# A minibinder against an SRPBCC family protein

The target is an SRPBCC family protein from Nitrososphaerota.

Target sequence: MEPKFFHSGIVKKAVIIKAPMGKIWEKISKIAELSWLVGVKKTIFKSKTKQGVDTIRKITFDDGNIIEEHIVGWKKERYFSYIATSGLPLRAYHATISLKPLSKMTCQVTWQSYLNSEEMTKKQFSEFLHFMNSFYNDSLRNLKYSLEH

Starting minibinder: MKLDVDEFYKKAMKDVPELVKELIEYMNSIKSLDKNEKEDVNYLLELLYGLVTKGEGSEEQLKEIIQTIADILKEGAEKDAQ

Predicted structure:
């Protein structure tokens, strides 16, 4: 019989993009234009704002899942961070997408999150982390492609 | 392999072709790095090589590039150890 717990974890993925930091920021700061995210059907704003702290987005995925996210940190051309309030099997989810310029034409983009799960087995949490790692990796590679081509 | 940024910076300033060769060999020994990650590392090595040979880039910038390379390789090596 597998026991159930609240699990904690970190998902962290990065990509090197051959583009200026400003071009990358222009793309990612449009937080409802998520064609680079795997499986997004549509995104709408639930807030009056479309950027910055207190912005709220609602993301509908192709599988019908809906995630609501609130922006809690924002620094132009550096990072934004957000929490998810629904749509994930998590009691807490805090994520940051950040930019590290390496040259005028090269930037590292990092997507890192801290997760605390709803009650589940260790196996279930491990499978969820694997899914999240793949989702981050594949989405970042799409972002890279869109900015380099 | 020991991934020490200060040591690598010193090696880059002394003999960047040799450092690049060493890091490529180490990268190729890591089974968990996929094609895309290897392409990222190869590009960063090219950037480092170019900056050093042209005498461009501050110590801070060069170390940041080296640290980025080291981080990718460390993450892959940790996955190999699982």
């Amino acid at each position: 019989m597998e026991p159930k717990f609240f699990h904690s974890g970190i998902v962290k993925k990065a990509v090197i993009i051959k583009a200026p930091m400003g071009k990358i920021w222009e793309k990612i700061s449009k937080i409802a234009e998520l064609s680079w995210l795997v499986g997004v059907k549509k995104t709408i704003f639930k807030s009056k704002t479309k950027q910055g702290v207190d912005t709220i987005r609602k993301i509908t995925f192709d599988d019908g899942n809906i995630i609501e996210e609130h922006i809690v940190g924002w620094k132009k051309e550096r990072y934004f961070s957000y929490i998810a309030t629904s749509g994930l099997p998590l009691r807490a989810y805090h994520a940051t997408i950040s930019l590290k310029p390496l040259s005028k034409m090269t930037c590292q983009v990092t997507w890192q999150s801290y997760l605390n799960s709803e009650e589940m087995t260790k196996k279930q949490f491990s499978e969820f982390l694997h899914f999240m790692n793949s989702f981050y990796n594949d989405s970042l590679r799409n972002l890279k492609y869109s900015l380099e081509h | 392999m020991k991934l020490d940024v200060d040591e690598f910076y010193k090696k880059a300033m002394k003999d960047v072709p040799e450092l690049v060769k060493e890091l490529i060999e180490y990268m190729n020994s890591i089974k968990s790095l996929d094609k895309n990650e290897k392409e990222d590392v190869n590009y960063l090595l090219e950037l480092l090589y170019g900056l050093v040979t042209k005498g461009e880039g501050s110590e801070e910038q060069l170390k940041e590039i080296i640290q980025t390379i080291a981080d990718i390789l460390k993450e892959g090596a940790e996955k190999d150890a699982q």

All structures and binding changes here are computed from predicted interfaces, not measured.

## Design 1: Y43D+Q61I+E75K

Predicted binding after Y43D+Q61I+E75K is about unchanged. In helix 3 of the binder, Y43 rests against target I16, K18 and T106 and hydrogen bonds to T106. Aspartate keeps the K18 contact and forms salt bridges to target K18 and K144, although it lies near the target's negative E148. Binder N36 gains a backbone hydrogen bond with target R141, binder E39 pairs with R141, and binder D40 loses its bridge to target K144.

In helix 4, Q61I removes a hydrogen bond to the backbone of target L102, E75K puts a positive charge near target K13, and T68 loses its hydrogen bond to target K100. Gains and losses plausibly cancel. The starting sequence remains the working design, the one on which new substitutions are made.

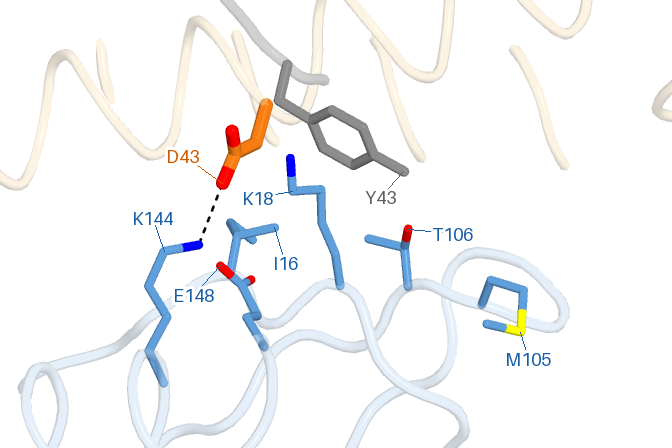
Y43D near target I16, K18, T106, K144 and E148, with the old side chain gray, the new one orange and target residues blue. Here and below, any dashes link polar atoms that lie close in one sampled model; the text follows the consensus of the predictions, so the two can differ.

## Design 2: E37P+D40N+I65V

With E37P+D40N+I65V, the binder is predicted to be far looser than the working design. No reliable bound structure emerges, so we must reason from the old contacts. Binder D40 hydrogen bonds to the backbone of target I16 and forms salt bridges with target R141 and K144. Asparagine keeps the shape but lacks the charge. Binder E37 and I65 only graze the target, but proline at 37 could distort helix 3.

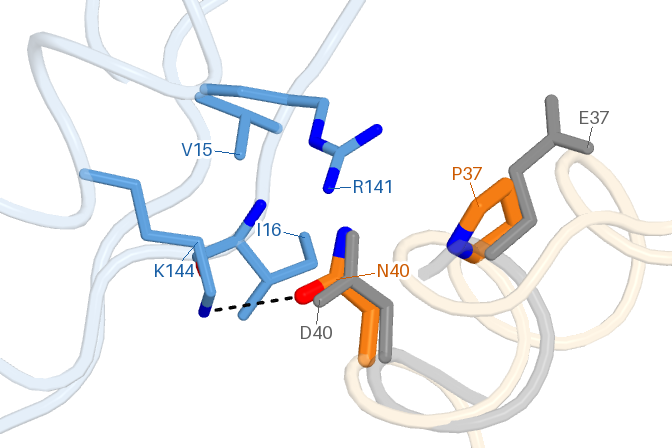
D40N and E37P with target V15, I16, R141 and K144.

## Design 3: D40I+Y43T+T68E

D40I+Y43T+T68E sharply diminishes predicted affinity and leaves the binder's placement uncertain. Isoleucine at 40 can form neither the side-chain hydrogen bond nor the salt bridges of aspartate. Threonine at 43 offers less surface than tyrosine to target I16 and K18, while glutamate at 68 brings a charge beside the target's nonpolar L102. Any of these could contribute.

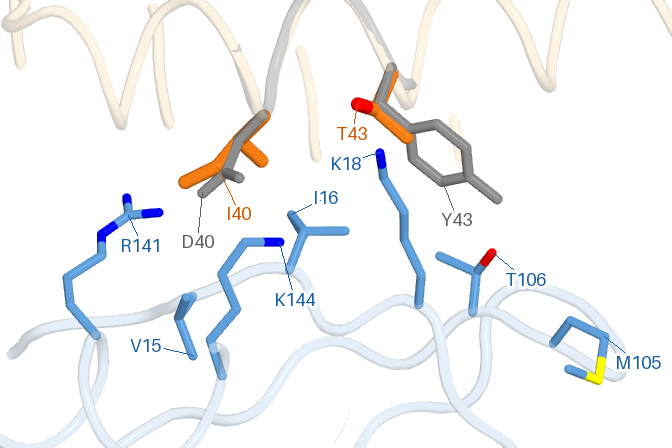
D40I and Y43T, overlaid on the earlier pose, with target I16, K18, T106, R141 and K144.

## Design 4: N36Q+E37D+D40L

After N36Q+E37D+D40L, modelled binding is greatly reduced, with no dependable docking. The first two substitutions look conservative: they lengthen binder N36, which lies against target R141, and shorten the peripheral E37. Leucine at 40 is more drastic, since it offers only hydrocarbon to target R141 and K144. Loss of the aspartate is again a likely cause.

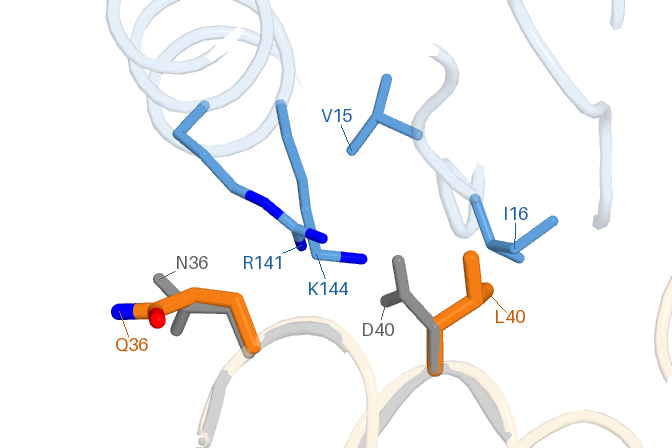
D40L and N36Q, overlaid on the earlier pose, with target I16, R141 and K144.

## Design 5: D34F+N36E+E64Q

D34F+N36E+E64Q gives a binder expected to be looser than the working design, and its bound position is unresolved. Binder D34 sits in a loop without lasting target contact. Glutamate at 36 might seem to suit target R141, while glutamine at 64 gives up a salt bridge to target K100. The old contacts do not tell us which change matters.

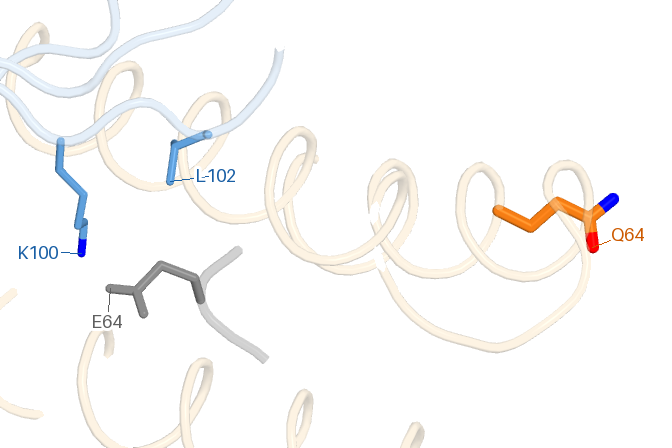
E64Q, overlaid on the earlier pose, with target K100 and L102.

## Design 6: L44A+E64A+I65P

For L44A+E64A+I65P, computed affinity falls steeply, and no convincing complex forms. Binder L44 leans on target I16, and E64 both touches and pairs with target K100. Alanine is probably too short to maintain either contact. Proline at 65 also lacks the backbone NH that a regular helix 4 needs.

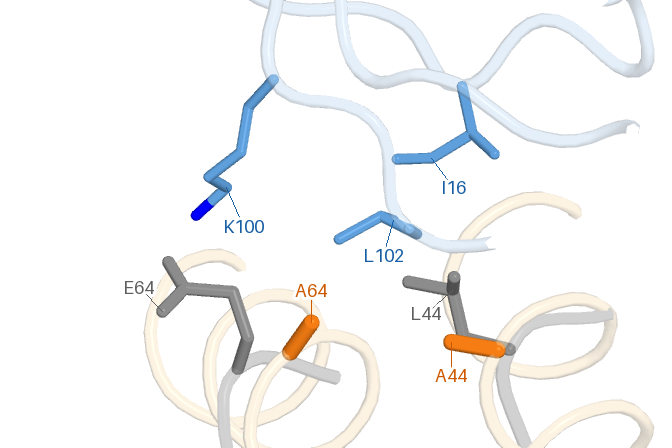
E64A and L44A, overlaid on the earlier pose, with target I16, K100 and L102.

## Design 7: L44A+E64P+I65T

Predicted binding after L44A+E64P+I65T is much weaker, again without a trustworthy structure. Proline now replaces the binder's partner for target K100, and position 65 becomes polar. Like design 6, this one combines a shortened side chain opposite target I16 with a proline in helix 4, so we cannot separate lost packing from a damaged fold.

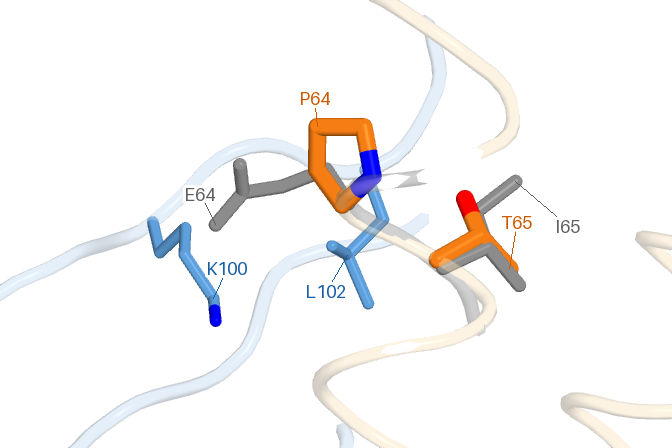
E64P and I65T, overlaid on the earlier pose, with target K100 and L102.

## Design 8: D40Q+Y43N+Q61M

With D40Q+Y43N+Q61M, the binder is predicted to be far looser and finds no clear placement. Glutamine at 40 can hydrogen bond, but it is neutral and longer than aspartate. Asparagine at 43 has neither tyrosine's ring nor a charge for target K18. Methionine cannot replace the hydrogen bond from binder Q61 to target L102, although design 1 loses that bond with no net cost.

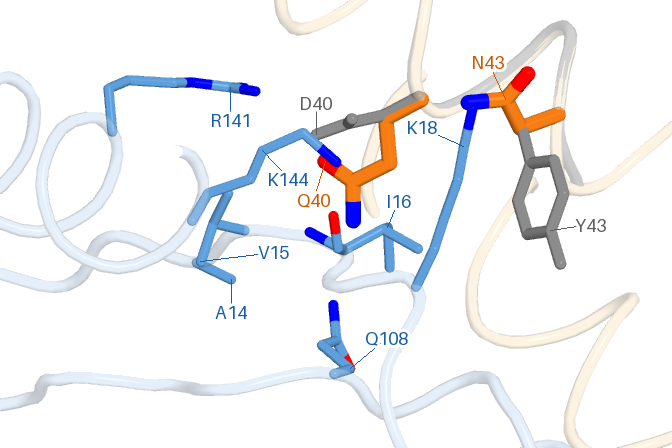
D40Q and Y43N, overlaid on the earlier pose, with target I16, K18, R141 and K144.

## Design 9: D34L+N36Q+E64Q

D34L+N36Q+E64Q greatly diminishes expected affinity, and the binding geometry is uncertain. As in design 5, the binder's loop aspartate becomes hydrophobic, the residue against target R141 grows, and the charge facing target K100 disappears. The loop change might disturb the start of helix 3, but the contacts leave the cause open.

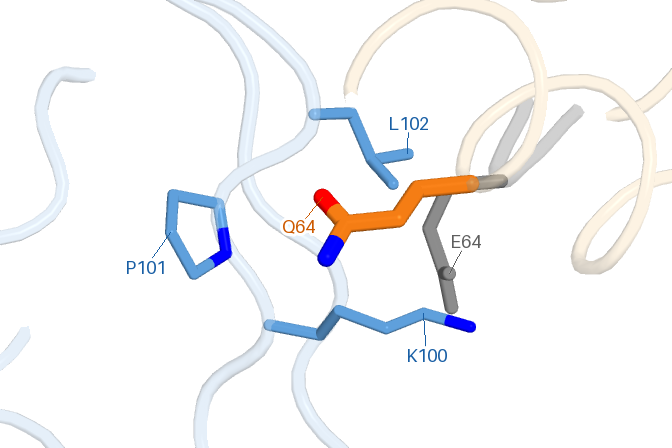
E64Q with target K100, P101 and L102.

## Design 10: N36Q+D40R+E75Q

After N36Q+D40R+E75Q, computed binding is strongly reduced, with no credible bound arrangement. Arginine at 40 reverses the charge facing target R141 and K144, so attraction probably becomes repulsion. Binder E75 only brushes target K12 and seems less important, while N36Q again alters a neighbor of target R141.

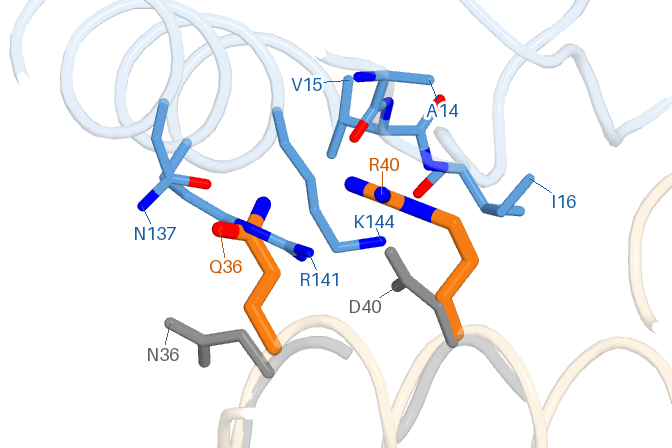
D40R and N36Q, overlaid on the earlier pose, with target I16, R141 and K144.

## Design 11: E37F+D40H+L47Y

E37F+D40H+L47Y yields a binder modelled as far looser, and the complex is poorly defined. All three new side chains carry rings. Histidine lacks the negative charge of binder D40, and tyrosine may crowd target S103 and T106, where binder L47 fits. Every replacement of D40 so far accompanies a large loss, though always alongside other substitutions.

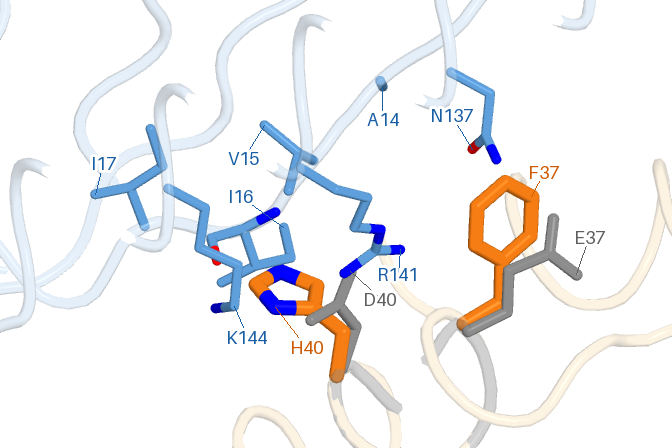
D40H and E37F, overlaid on the earlier pose, with target I16, N137, R141 and K144.

## Design 12: I24K+Y43D+T68I

For I24K+Y43D+T68I, predicted affinity improves greatly, and this becomes the working design. Binder D43 again bridges to target K18 and K144, and this time it also stays against target I16. As in design 1, binder N36 and E39 gain polar bonds with target R141, while D40 lets go of K144.

T68I trades a hydrogen bond to target K100 for packing against target L102 and Q108, a reasonable use of a branched nonpolar side chain. Position 24, in helix 2, makes no steady contact before or after. Since design 1 also contains Y43D, the difference may come from T68I, from I24K, or from keeping Q61 and E75.

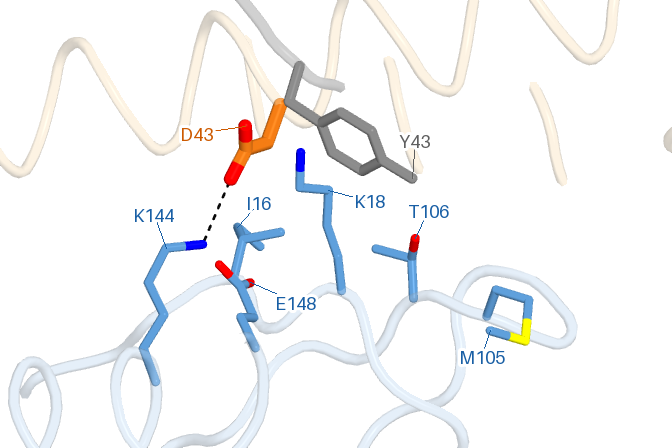
Y43D with target I16, K18, T106, K144 and E148.

## Design 13: D43K+L47F+I68F

Modelled binding after D43K+L47F+I68F is far below that of the new working design, with no reliable structure. Lysine at 43 probably repels target K18 and K144, the partners of the aspartate. Binder L47 and I68 both touch target L102, and two phenylalanines may be too bulky there.

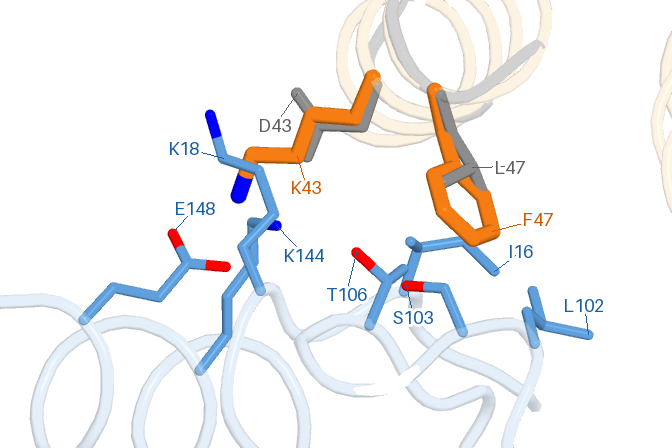
L47F and D43K, overlaid on the earlier pose, with target K18, L102, T106 and K144.

## Design 14: E39D+L44Y+L47S

With E39D+L44Y+L47S, the binder is expected to be much looser, and its docking is unsettled. Shortening binder E39 may put target R141 out of reach. Tyrosine at 44 adds bulk against target I16, while serine at 47 removes most of the nonpolar surface offered to target L102 and T106.

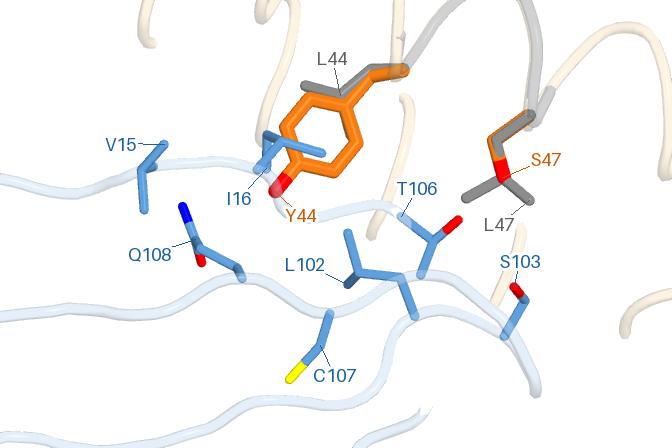
L47S and L44Y, overlaid on the earlier pose, with target I16, L102 and T106.

## Design 15: D43N+L44H+E46A

D43N+L44H+E46A sharply lowers predicted affinity and gives no well-defined complex. Binder D43 and E46 both form salt bridges to target K18, so this design removes both partners, along with the bridge from D43 to target K144. Histidine at 44 also places a polar ring against target I16, probably a poorer match than leucine.

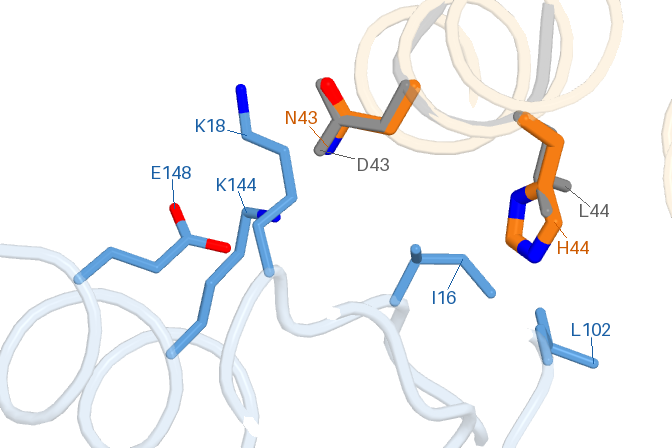
D43N and L44H, overlaid on the earlier pose, with target I16, K18 and K144.

## Design 16: P17A+E64Q+I66L

After P17A+E64Q+I66L, predicted binding is improved, and all three substitutions are carried forward. Binder Q64 loses the salt bridge to target K100 but lies against both K100 and L102, and binder E39 gains contact with target Y145. Positions 17 and 66 have no steady target contact, so any effect is probably indirect; alanine, for instance, may steady helix 2. E64Q also occurs in designs 5 and 9, so it is no guarantee of a gain, but the charge at 64 appears dispensable here.

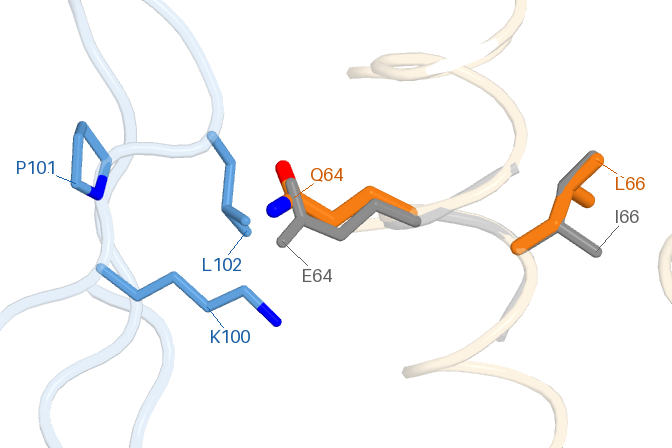
E64Q and I66L with target K100, P101 and L102.

## What the target wants from a binder

Design 16 is the best overall, with a confidently modelled interface and predicted binding far stronger than at the start. It carries P17A+I24K+Y43D+E64Q+I66L+T68I.

Final minibinder: MKLDVDEFYKKAMKDVAELVKELKEYMNSIKSLDKNEKEDVNDLLELLYGLVTKGEGSEEQLKQILQIIADILKEGAEKDAQ

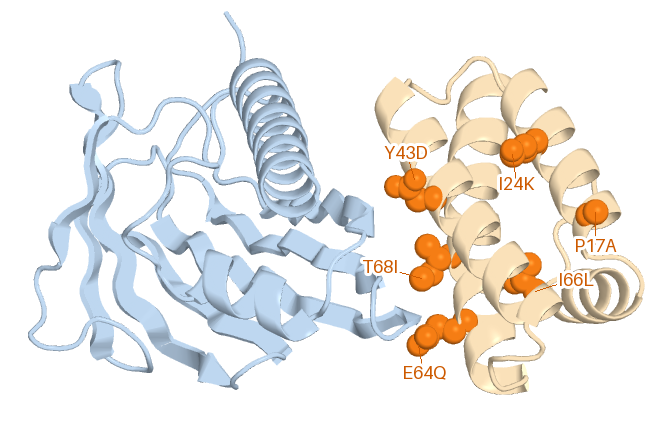
The whole final complex, with the target pale blue, the binder pale orange and side chains that differ from the start as orange spheres.

The predictions favor an acidic face on binder helix 3. D40 appears central, holding the backbone of target I16 and pairing with target R141. Binder E39 also pairs with R141 and hydrogen bonds to target Y145, with N36 resting beside R141. Binder D43 meets target K18 and K144, and E46 adds a bridge to K18.

Next to these charges, the predictions favor medium-sized aliphatic side chains: binder L44 against target I16, and L47 and I68 around target L102. Neutral glutamines suit helix 4, with Q61 bonding to the backbone of target L102 and Q64 lying along target K100.

They argue against replacing D40, placing positive charge at 40 or 43, shrinking or enlarging the leucines at 44 and 47, and putting proline into either contact helix. Because substitutions always come in groups, each of these preferences remains an inference.